# Shaping a Nanobody Interface with FliW

The target is the flagellar assembly factor FliW from Cohnella.

Target sequence: MLNGFNDRVFHFKGSVLGFDQFDDFKFFAAEENPSFGYLESVEDPSVGFVAVSPFHFFSGYQFEIEEKVKDELKLVKPEEVLVLSIIHVKNPFTESTVNLMAPLIINVTNNQGRQMILTQPSMYGTKEKLLVPSSKEGGEDAC

Starting nanobody, numbered sequentially along the chain: DVQLVESGGGLVQPGGSLRLSCAASESLARYIFLAWYRQGPGEQRELVAVIIGRDITSYADSVKGRFTISRDNAKNMVYLLMSNLRPEDTAVYYCNRLGATPWGQGTQVTVSS

Co-folded model of the target and the binder:
């Protein structure tokens, strides 16, 4: 649940593509929609991006974390891992897409993270359609 | 939980402008997604505009270029500046946290034909 990570500072050390000059991001959980979050650069608060827990929206989403990444982040147990996917916000918002090829991998015990590019790109794209539950209450978009 | 109260609606002529206001009962700084929805007569409620974090915005195609959403966290306010209004913009407008229940009473906007 993303609410438990609100106000944390995650340390990406320039590993986020498109944001390589920014090392640290403060995380803000969306209280009424726990699958969403906002990451704001500590170095420049005018810089930020929207992210989502991809497993809520893509039930078959799975991948292996590279051993090099596990070593870098000091990952020991699966429960230490938080996965976020960057959202490309579109007009209208219901047309927004998510980058499933390059998840953010975060160790929640030490707040170290990095973006990891998946080696099987044909399975997941960088602009996967996001079904946003903002257009209807209850029913199929209650997730 | 936060209460959001809409105001600023009214009767305007086509081509006119109106600014809707949404007052929050508590600090808005903790809320990432703030949105305006509208519901026309006999229609389903539709998302009109959303503001995410500080200044990331998104608009429905029908209002893009005419409406501007903004937030003022110091005043606990969300605004919708509407310009070049058309009869089809006639609706009850709602301020909301991206579809959260309960909904407020809304504020009526009527664009005379």
């Amino acid at each position: 649940m993303l609410n438990g990570f609100n106000d944390r500072v995650f340390h990406f050390k320039g590993s986020v593509l498109g944001f390589d000059q920014f090392d640290d991001f403060k995380f803000f959980a969306a209280e009424e929609n726990p699958s969403f979050g906002y990451l704001e650069s500590v170095e420049d608060p005018s810089v930020g991006f929207v992210a989502v827990s991809p497993f809520h929206f893509f039930s078959g989403y799975q991948f292996e974390i590279e051993e090099k990444v596990k070593d870098e982040l000091k990952l020991v147990k699966p429960e230490e891992v938080l996965v976020l996917s960057i959202i490309h916000v579109k007009n209208p918002f219901t047309e927004s897409t998510v980058n499933l090829m390059a998840p953010l991998i975060i160790n929640v015990t030490n707040n170290q993270g990095r973006q990891m590019i998946l080696t099987q790109p044909s399975m997941y794209g960088t602009k996967e359609k996001l079904l946003v539950p903002s257009s209807k209450e209850g029913g199929e978009d209650a997730c | 939980d936060v209460q959001l109260v809409e105001s600023g609606g009214g009767l305007v002529q086509p081509g006119g402008s109106l600014r809707l206001s949404c007052a929050a009962s508590e600090s808005l700084a903790r809320y990432i997604f703030l949105a305006w929805y509208r519901q026309g007569p006999g229609e389903q409620r539709e998302l009109v505009a959303v503001i995410i974090g500080r200044d990331i915005t998104s608009y429905a195609d029908s209002v893009k270029g005419r409406f501007t959403i903004s937030r003022d966290n110091a005043k606990n306010m969300v605004y919708l500046l509407m310009s070049n209004l058309r009869p089809e913009d006639t609706a009850v407008y709602y301020c909301n946290r991206l579809g959260a229940t309960p909904w407020g009473q809304g504020t009526q906007v009527t664009v005379s034909s």

All structures and effects on binding are computed rather than measured.

## The CDR1 and CDR2 loops

The first design changes the binder's CDR2, with valine in place of Gly53 and leucine in place of Ile56, and no net effect on binding is predicted. Valine rests against target Tyr38, which glycine only grazes, while leucine takes over isoleucine's contact with target Val89. Neither mutation is kept.

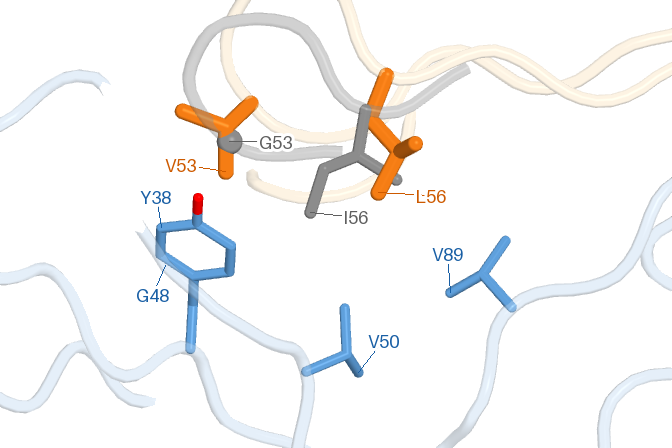
Valine in place of Gly53 and leucine in place of Ile56 near target Tyr38 and Val89, with old side chains gray, new ones orange and target residues blue. Only one of the repeated predictions is pictured each time, with dashes for its possible hydrogen bonds; the text goes by what most predictions agree on, which may be fewer bonds.

If valine in place of Tyr31 and leucine in place of Ile32 are introduced into CDR1, binding is predicted to improve. Valine gives up tyrosine's packing against target Glu31. Leucine retains the contacts with target Phe28 and Tyr38, adds target Ala30 and Gly37, and forms a backbone hydrogen bond to target Glu32. Branching farther from the backbone may seat leucine better, although the two mutations cannot be credited separately. Both are carried forward.

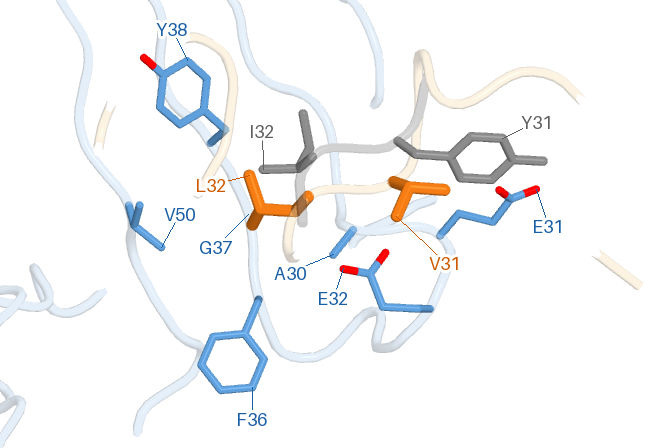
Valine in place of Tyr31 and leucine in place of Ile32, beside target Ala30, Glu31, Glu32 and Tyr38.

With histidine in place of Asp55, predicted affinity is essentially unchanged. Histidine lies against target Ser46, which aspartate hardly reaches, but this small polar residue may offer a ring little to gain. Asp55 stays.

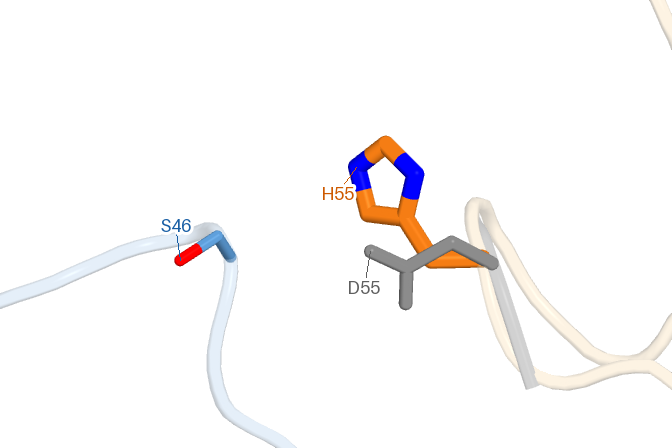
Histidine in place of Asp55, beside target Ser46.

The design with alanine in place of Gly53 is expected to gain affinity. Glycine has no stable contact here, whereas alanine's methyl group meets target Tyr38, apparently outweighing lost packing on target Val50 and Pro45. Valine also reaches this ring in the first design, without benefit, but in a different background and alongside another mutation. Alanine joins the best design so far.

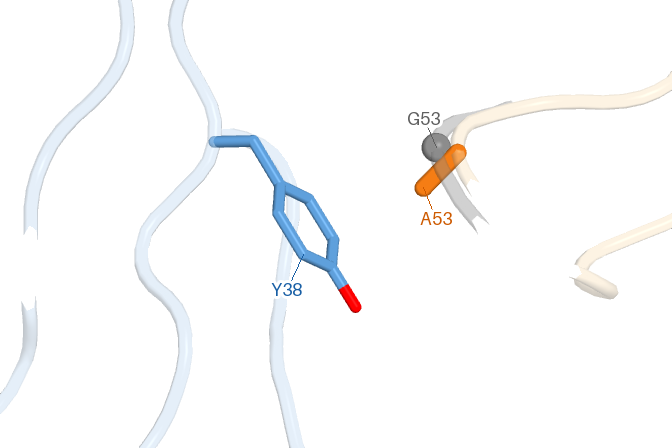
Alanine in place of Gly53, beside target Tyr38.

## The hydrophobic surface from target Phe28 to Phe93

The binder next receives phenylalanine in place of its Val50, and severe impairment of binding is predicted. Valine sits against target Phe93; the larger ring instead meets target Val89 and Asn91. The binder shifts, and its Leu47 and Ile56 lose their hydrophobic contacts, suggesting too little room for the ring. Valine is retained.

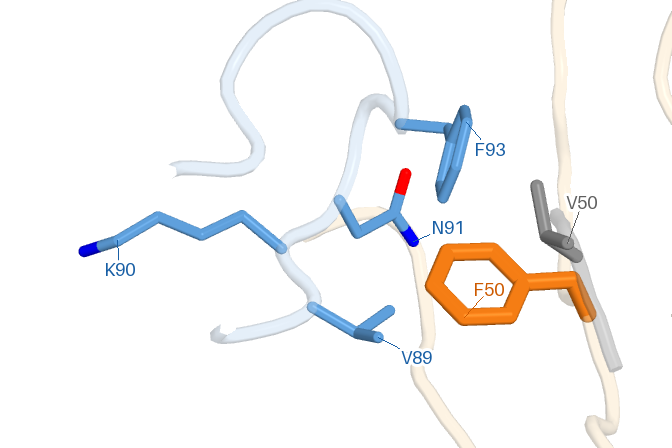
Phenylalanine in place of binder Val50, with target Val89, Asn91 and Phe93.

If phenylalanine in place of Leu32 and proline in place of Thr57 are introduced, modelled binding weakens greatly. Leucine fits against target Ala30, Gly37 and Tyr38, while threonine only skims target Asn91. The variant cannot be placed reliably on FliW, so crowding by the ring and backbone restriction by proline remain conjectures. The pair is discarded.

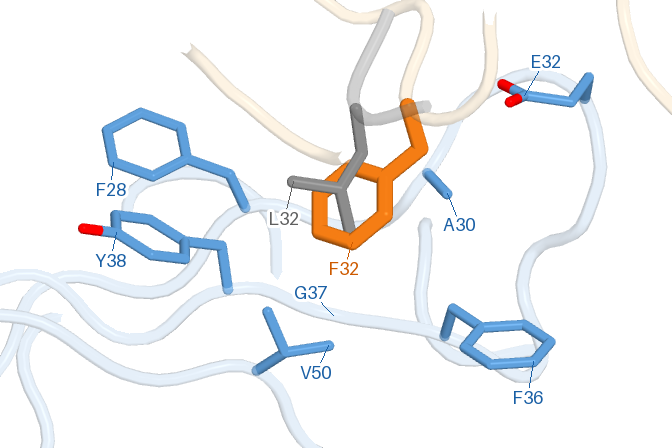
Phenylalanine in place of Leu32, with target Ala30, Gly37 and Tyr38.

Predicted affinity with tryptophan in place of Phe33 and leucine in place of Ile52 is sharply reduced. Both original side chains touch target Phe93, with phenylalanine also reaching target Phe36 and isoleucine target Val89. No dependable arrangement emerges for the variant, perhaps because their shared surface is reshaped, and both originals stay.

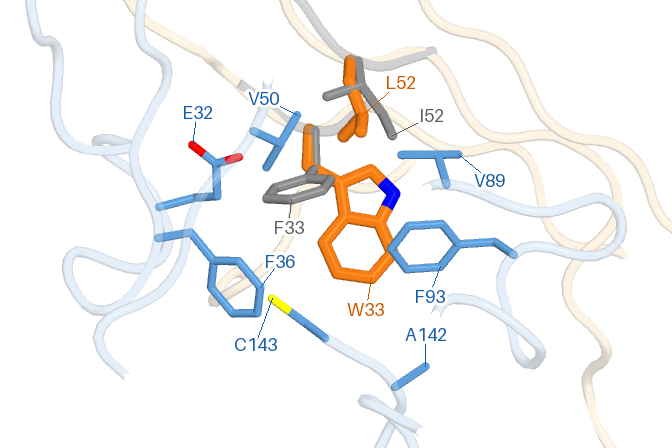
Tryptophan in place of Phe33 and leucine in place of Ile52, overlaid on the earlier pose near target Phe36, Val89 and Phe93.

## CDR1 and the neighbouring acidic residues

The design with leucine in place of Arg30 and isoleucine in place of Leu32 is expected to lose much of its affinity. Arginine forms a salt bridge with target Asp7 and a backbone hydrogen bond with target Glu31, whereas its uncharged replacement finds no lasting partner. Isoleucine lacks leucine's contact with target Gly37 and its bond to target Glu32, and the binder moves. Either mutation could be responsible, and neither is kept.

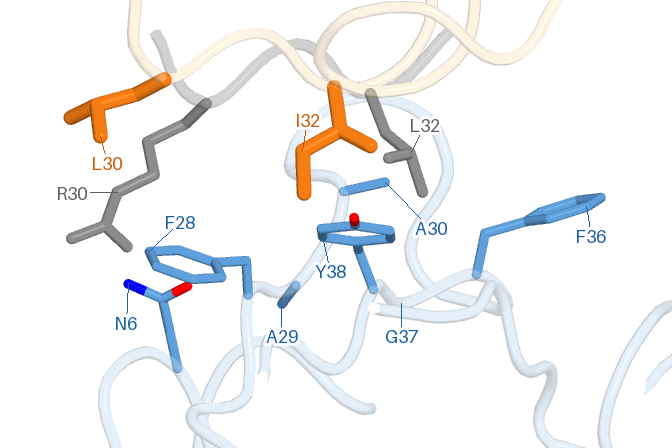
Leucine in place of Arg30 and isoleucine in place of Leu32, with target Phe28, Ala30, Gly37 and Tyr38.

The binder is then given leucine in place of Val31, and impaired binding follows in the prediction. Neither side chain makes more than marginal contact, so the effect seems indirect. The binder repositions, and its Arg30 loses the links to target Asp7 and Glu31. Valine, which may better support the loop's shape, remains.

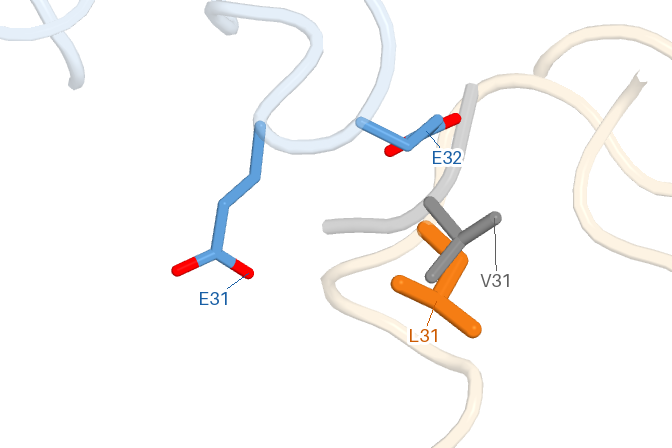
Leucine in place of Val31, beside target Glu31 and Glu32.

If alanine is introduced in place of Leu32, binding is predicted to weaken markedly. Alanine touches only target Phe28, abandoning target Ala30, Gly37 and Tyr38. Binder Phe33 moves onto part of the vacated surface, and both binder positions lose their backbone hydrogen bonds to target Glu32. This single mutation suggests that leucine holds CDR1 in register, and leucine is kept.

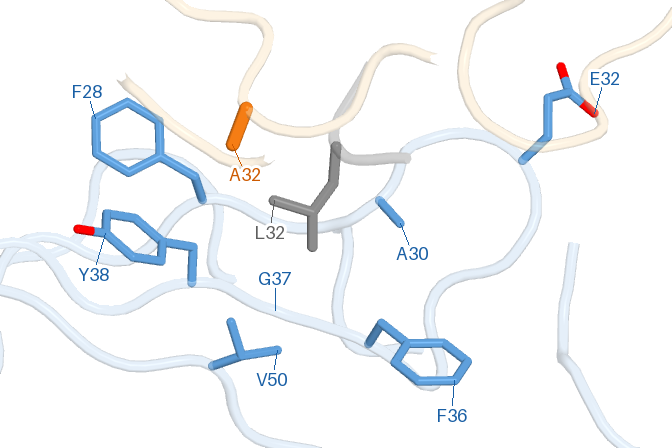
Alanine in place of Leu32, with target Phe28, Ala30, Gly37 and Tyr38.

With leucine in place of Phe33, computed affinity is greatly reduced. The backbone bond to target Glu32 and the contact with target Phe36 survive, but packing against target Glu32 and Phe93 disappears. Binder Arg30 also switches its salt bridge from target Asp7 to Glu31. Phenylalanine, which is retained, appears to span the two target rings as leucine cannot.

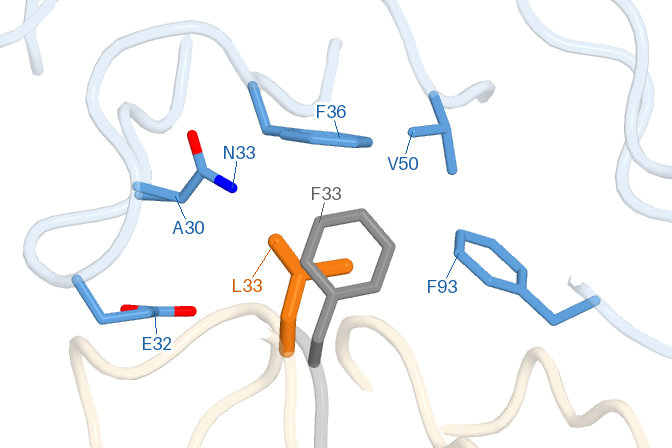
Leucine in place of Phe33, with target Glu32, Phe36 and Phe93.

The design with glutamate in place of Arg30 and isoleucine in place of Val31 is predicted to suffer a large loss of affinity. Its position on FliW is uncertain, so no new contacts can be read. Glutamate cannot replace arginine's salt bridge to target Asp7 and may be repelled, though replacing the lightly contacting valine could also matter. Both mutations are dropped.

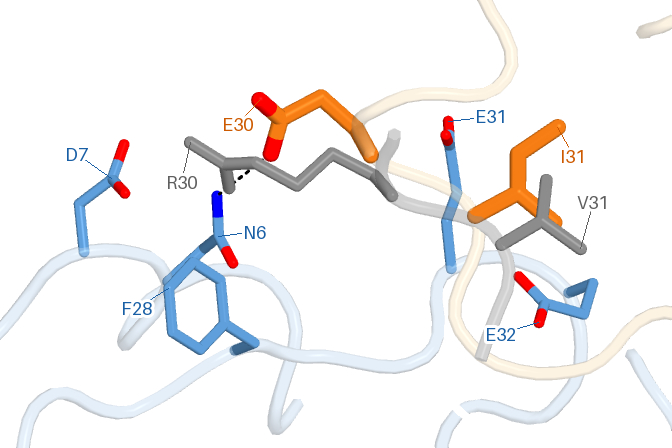
Glutamate in place of Arg30 and isoleucine in place of Val31, near target Asp7, Glu31 and Glu32.

## Around target Val89, Tyr38 and Pro45

The binder is altered by tyrosine in place of Ile52, and the predicted consequence is a major impairment of binding. Isoleucine nestles against target Val89 and Phe93, whereas the tyrosine variant yields no trustworthy complex. A long ring with a polar tip probably fits poorly in this hydrophobic space, and isoleucine stays.

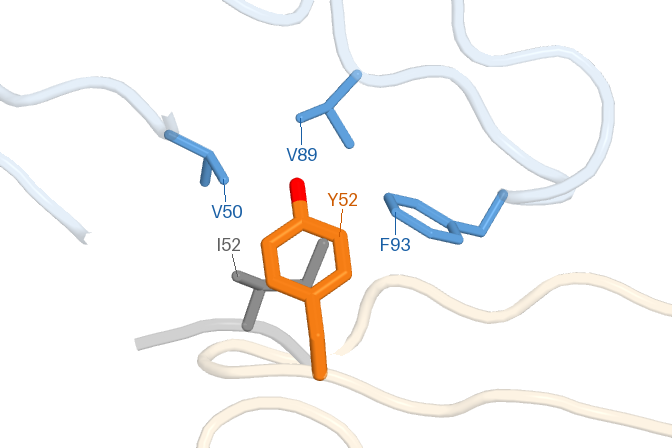
Tyrosine in place of Ile52, with target Val50, Val89 and Phe93.

If proline in place of Leu32 and asparagine in place of Arg54 are introduced, expected binding falls steeply. The variant has no reliably defined contacts. Proline lacks both leucine's reach toward target Tyr38 and a backbone amide hydrogen, while asparagine may be too short to reproduce arginine's hydrogen bond to the backbone of target Pro45. Neither is adopted.

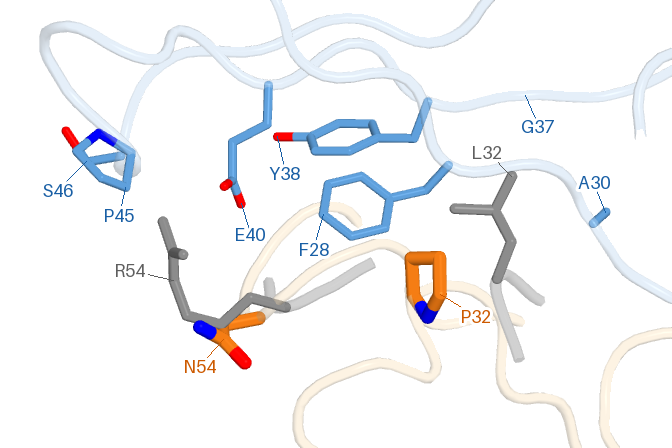
Proline in place of Leu32 and asparagine in place of Arg54, with target Tyr38, Glu40 and Pro45.

## The CDR3 edge

Predicted affinity with tryptophan in place of Gly99 and glycine in place of Ala100 is improved. Gly99 merely brushes target Asp141, whereas tryptophan lies against target Phe36 and Pro133. Binder position 100 has no persistent contact before or after. The added hydrophobic packing is a plausible cause, although glycine's flexibility may contribute, and both mutations enter the best design so far.

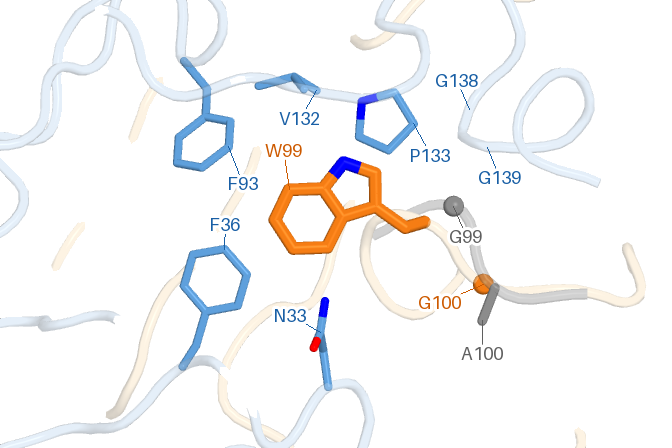
Tryptophan in place of Gly99 and glycine in place of Ala100, with target Phe36, Phe93 and Pro133.

## Binder position 30 and CDR2

The design with serine in place of Arg30 and phenylalanine in place of Ile52 is expected to lose affinity heavily. It removes the charge that pairs with target Asp7 and enlarges the side chain facing target Val89 and Phe93. No convincing complex results, as with tyrosine at binder position 52, but the two effects cannot be separated. The pair is set aside.

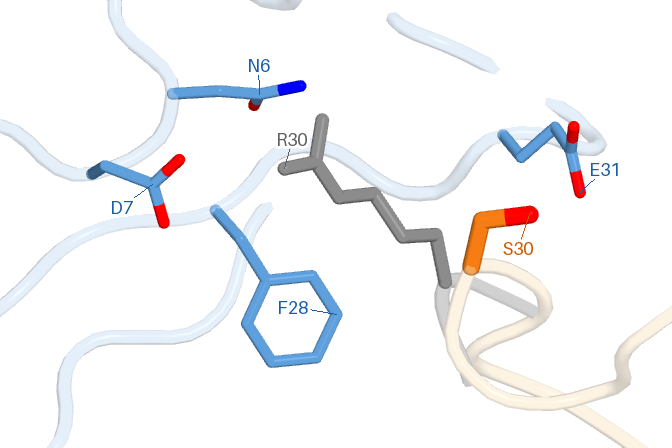
Serine in place of Arg30, overlaid on the earlier pose near target Asp7, Phe28 and Glu31.

The binder is changed by glutamate in place of Arg30 and proline in place of Thr57, and modelled binding is strongly impaired. Glutamate keeps the backbone hydrogen bond with target Glu31, but brings a like charge near it and forfeits the salt bridge to target Asp7. Proline loses threonine's faint contact with target Asn91, and binder Leu32 and Ile56 part from target Phe28 and Val89, respectively. Repulsion and a constrained CDR2 may both contribute, and neither mutation is kept.

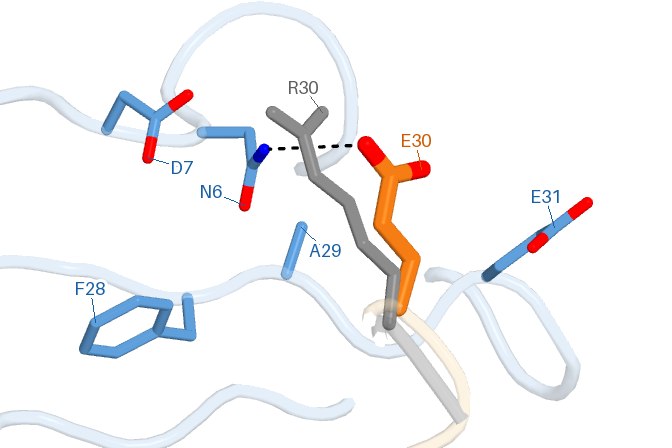
Glutamate in place of Arg30, near target Asp7, Phe28 and Glu31.

## The interface as a whole

The best design overall carries Val31, Leu32, Ala53, Trp99 and Gly100. Its interface is modelled with confidence, and its predicted binding is far better than that of the starting nanobody.

Final sequence: DVQLVESGGGLVQPGGSLRLSCAASESLARVLFLAWYRQGPGEQRELVAVIIARDITSYADSVKGRFTISRDNAKNMVYLLMSNLRPEDTAVYYCNRLWGTPWGQGTQVTVSS

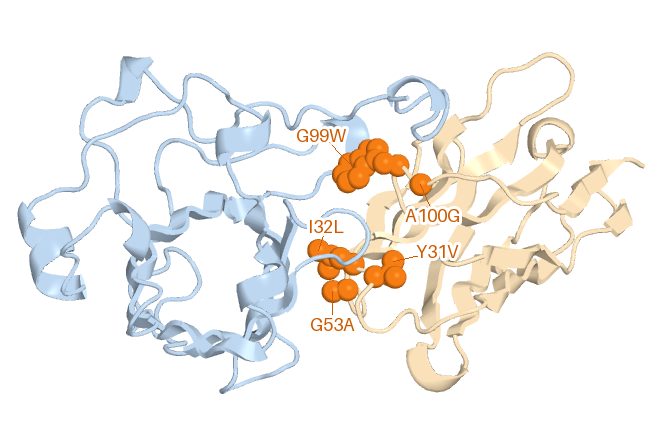
The final complex, with the target pale blue, the binder pale orange and side chains that differ from the start shown as orange spheres.

The predictions favor closely sized hydrophobic side chains at the centre of the interface. In CDR1, Leu32 covers target Phe28, Ala30, Gly37 and Tyr38, and Phe33 spans target Phe36 and Phe93, while both bond through their backbones to target Glu32. Valine is preferred to leucine at binder position 31. In CDR2, the aliphatic Val50 and Ile52 meet target Phe93, and the small Ala53 suits target Tyr38. CDR3 accommodates more bulk, with Trp99, accompanied by Gly100, reaching target Phe36 and Pro133.

At the polar margin, the predictions favor keeping binder Arg30 opposite target Asp7, although it is only ever replaced alongside another mutation. They disfavor aromatic rings at binder positions 50 and 52 and smaller side chains at 32 and 33. On the weaker evidence of paired mutations, they also argue against negative charge at binder position 30, greater bulk at 32 or 33, and proline at 32 or 57.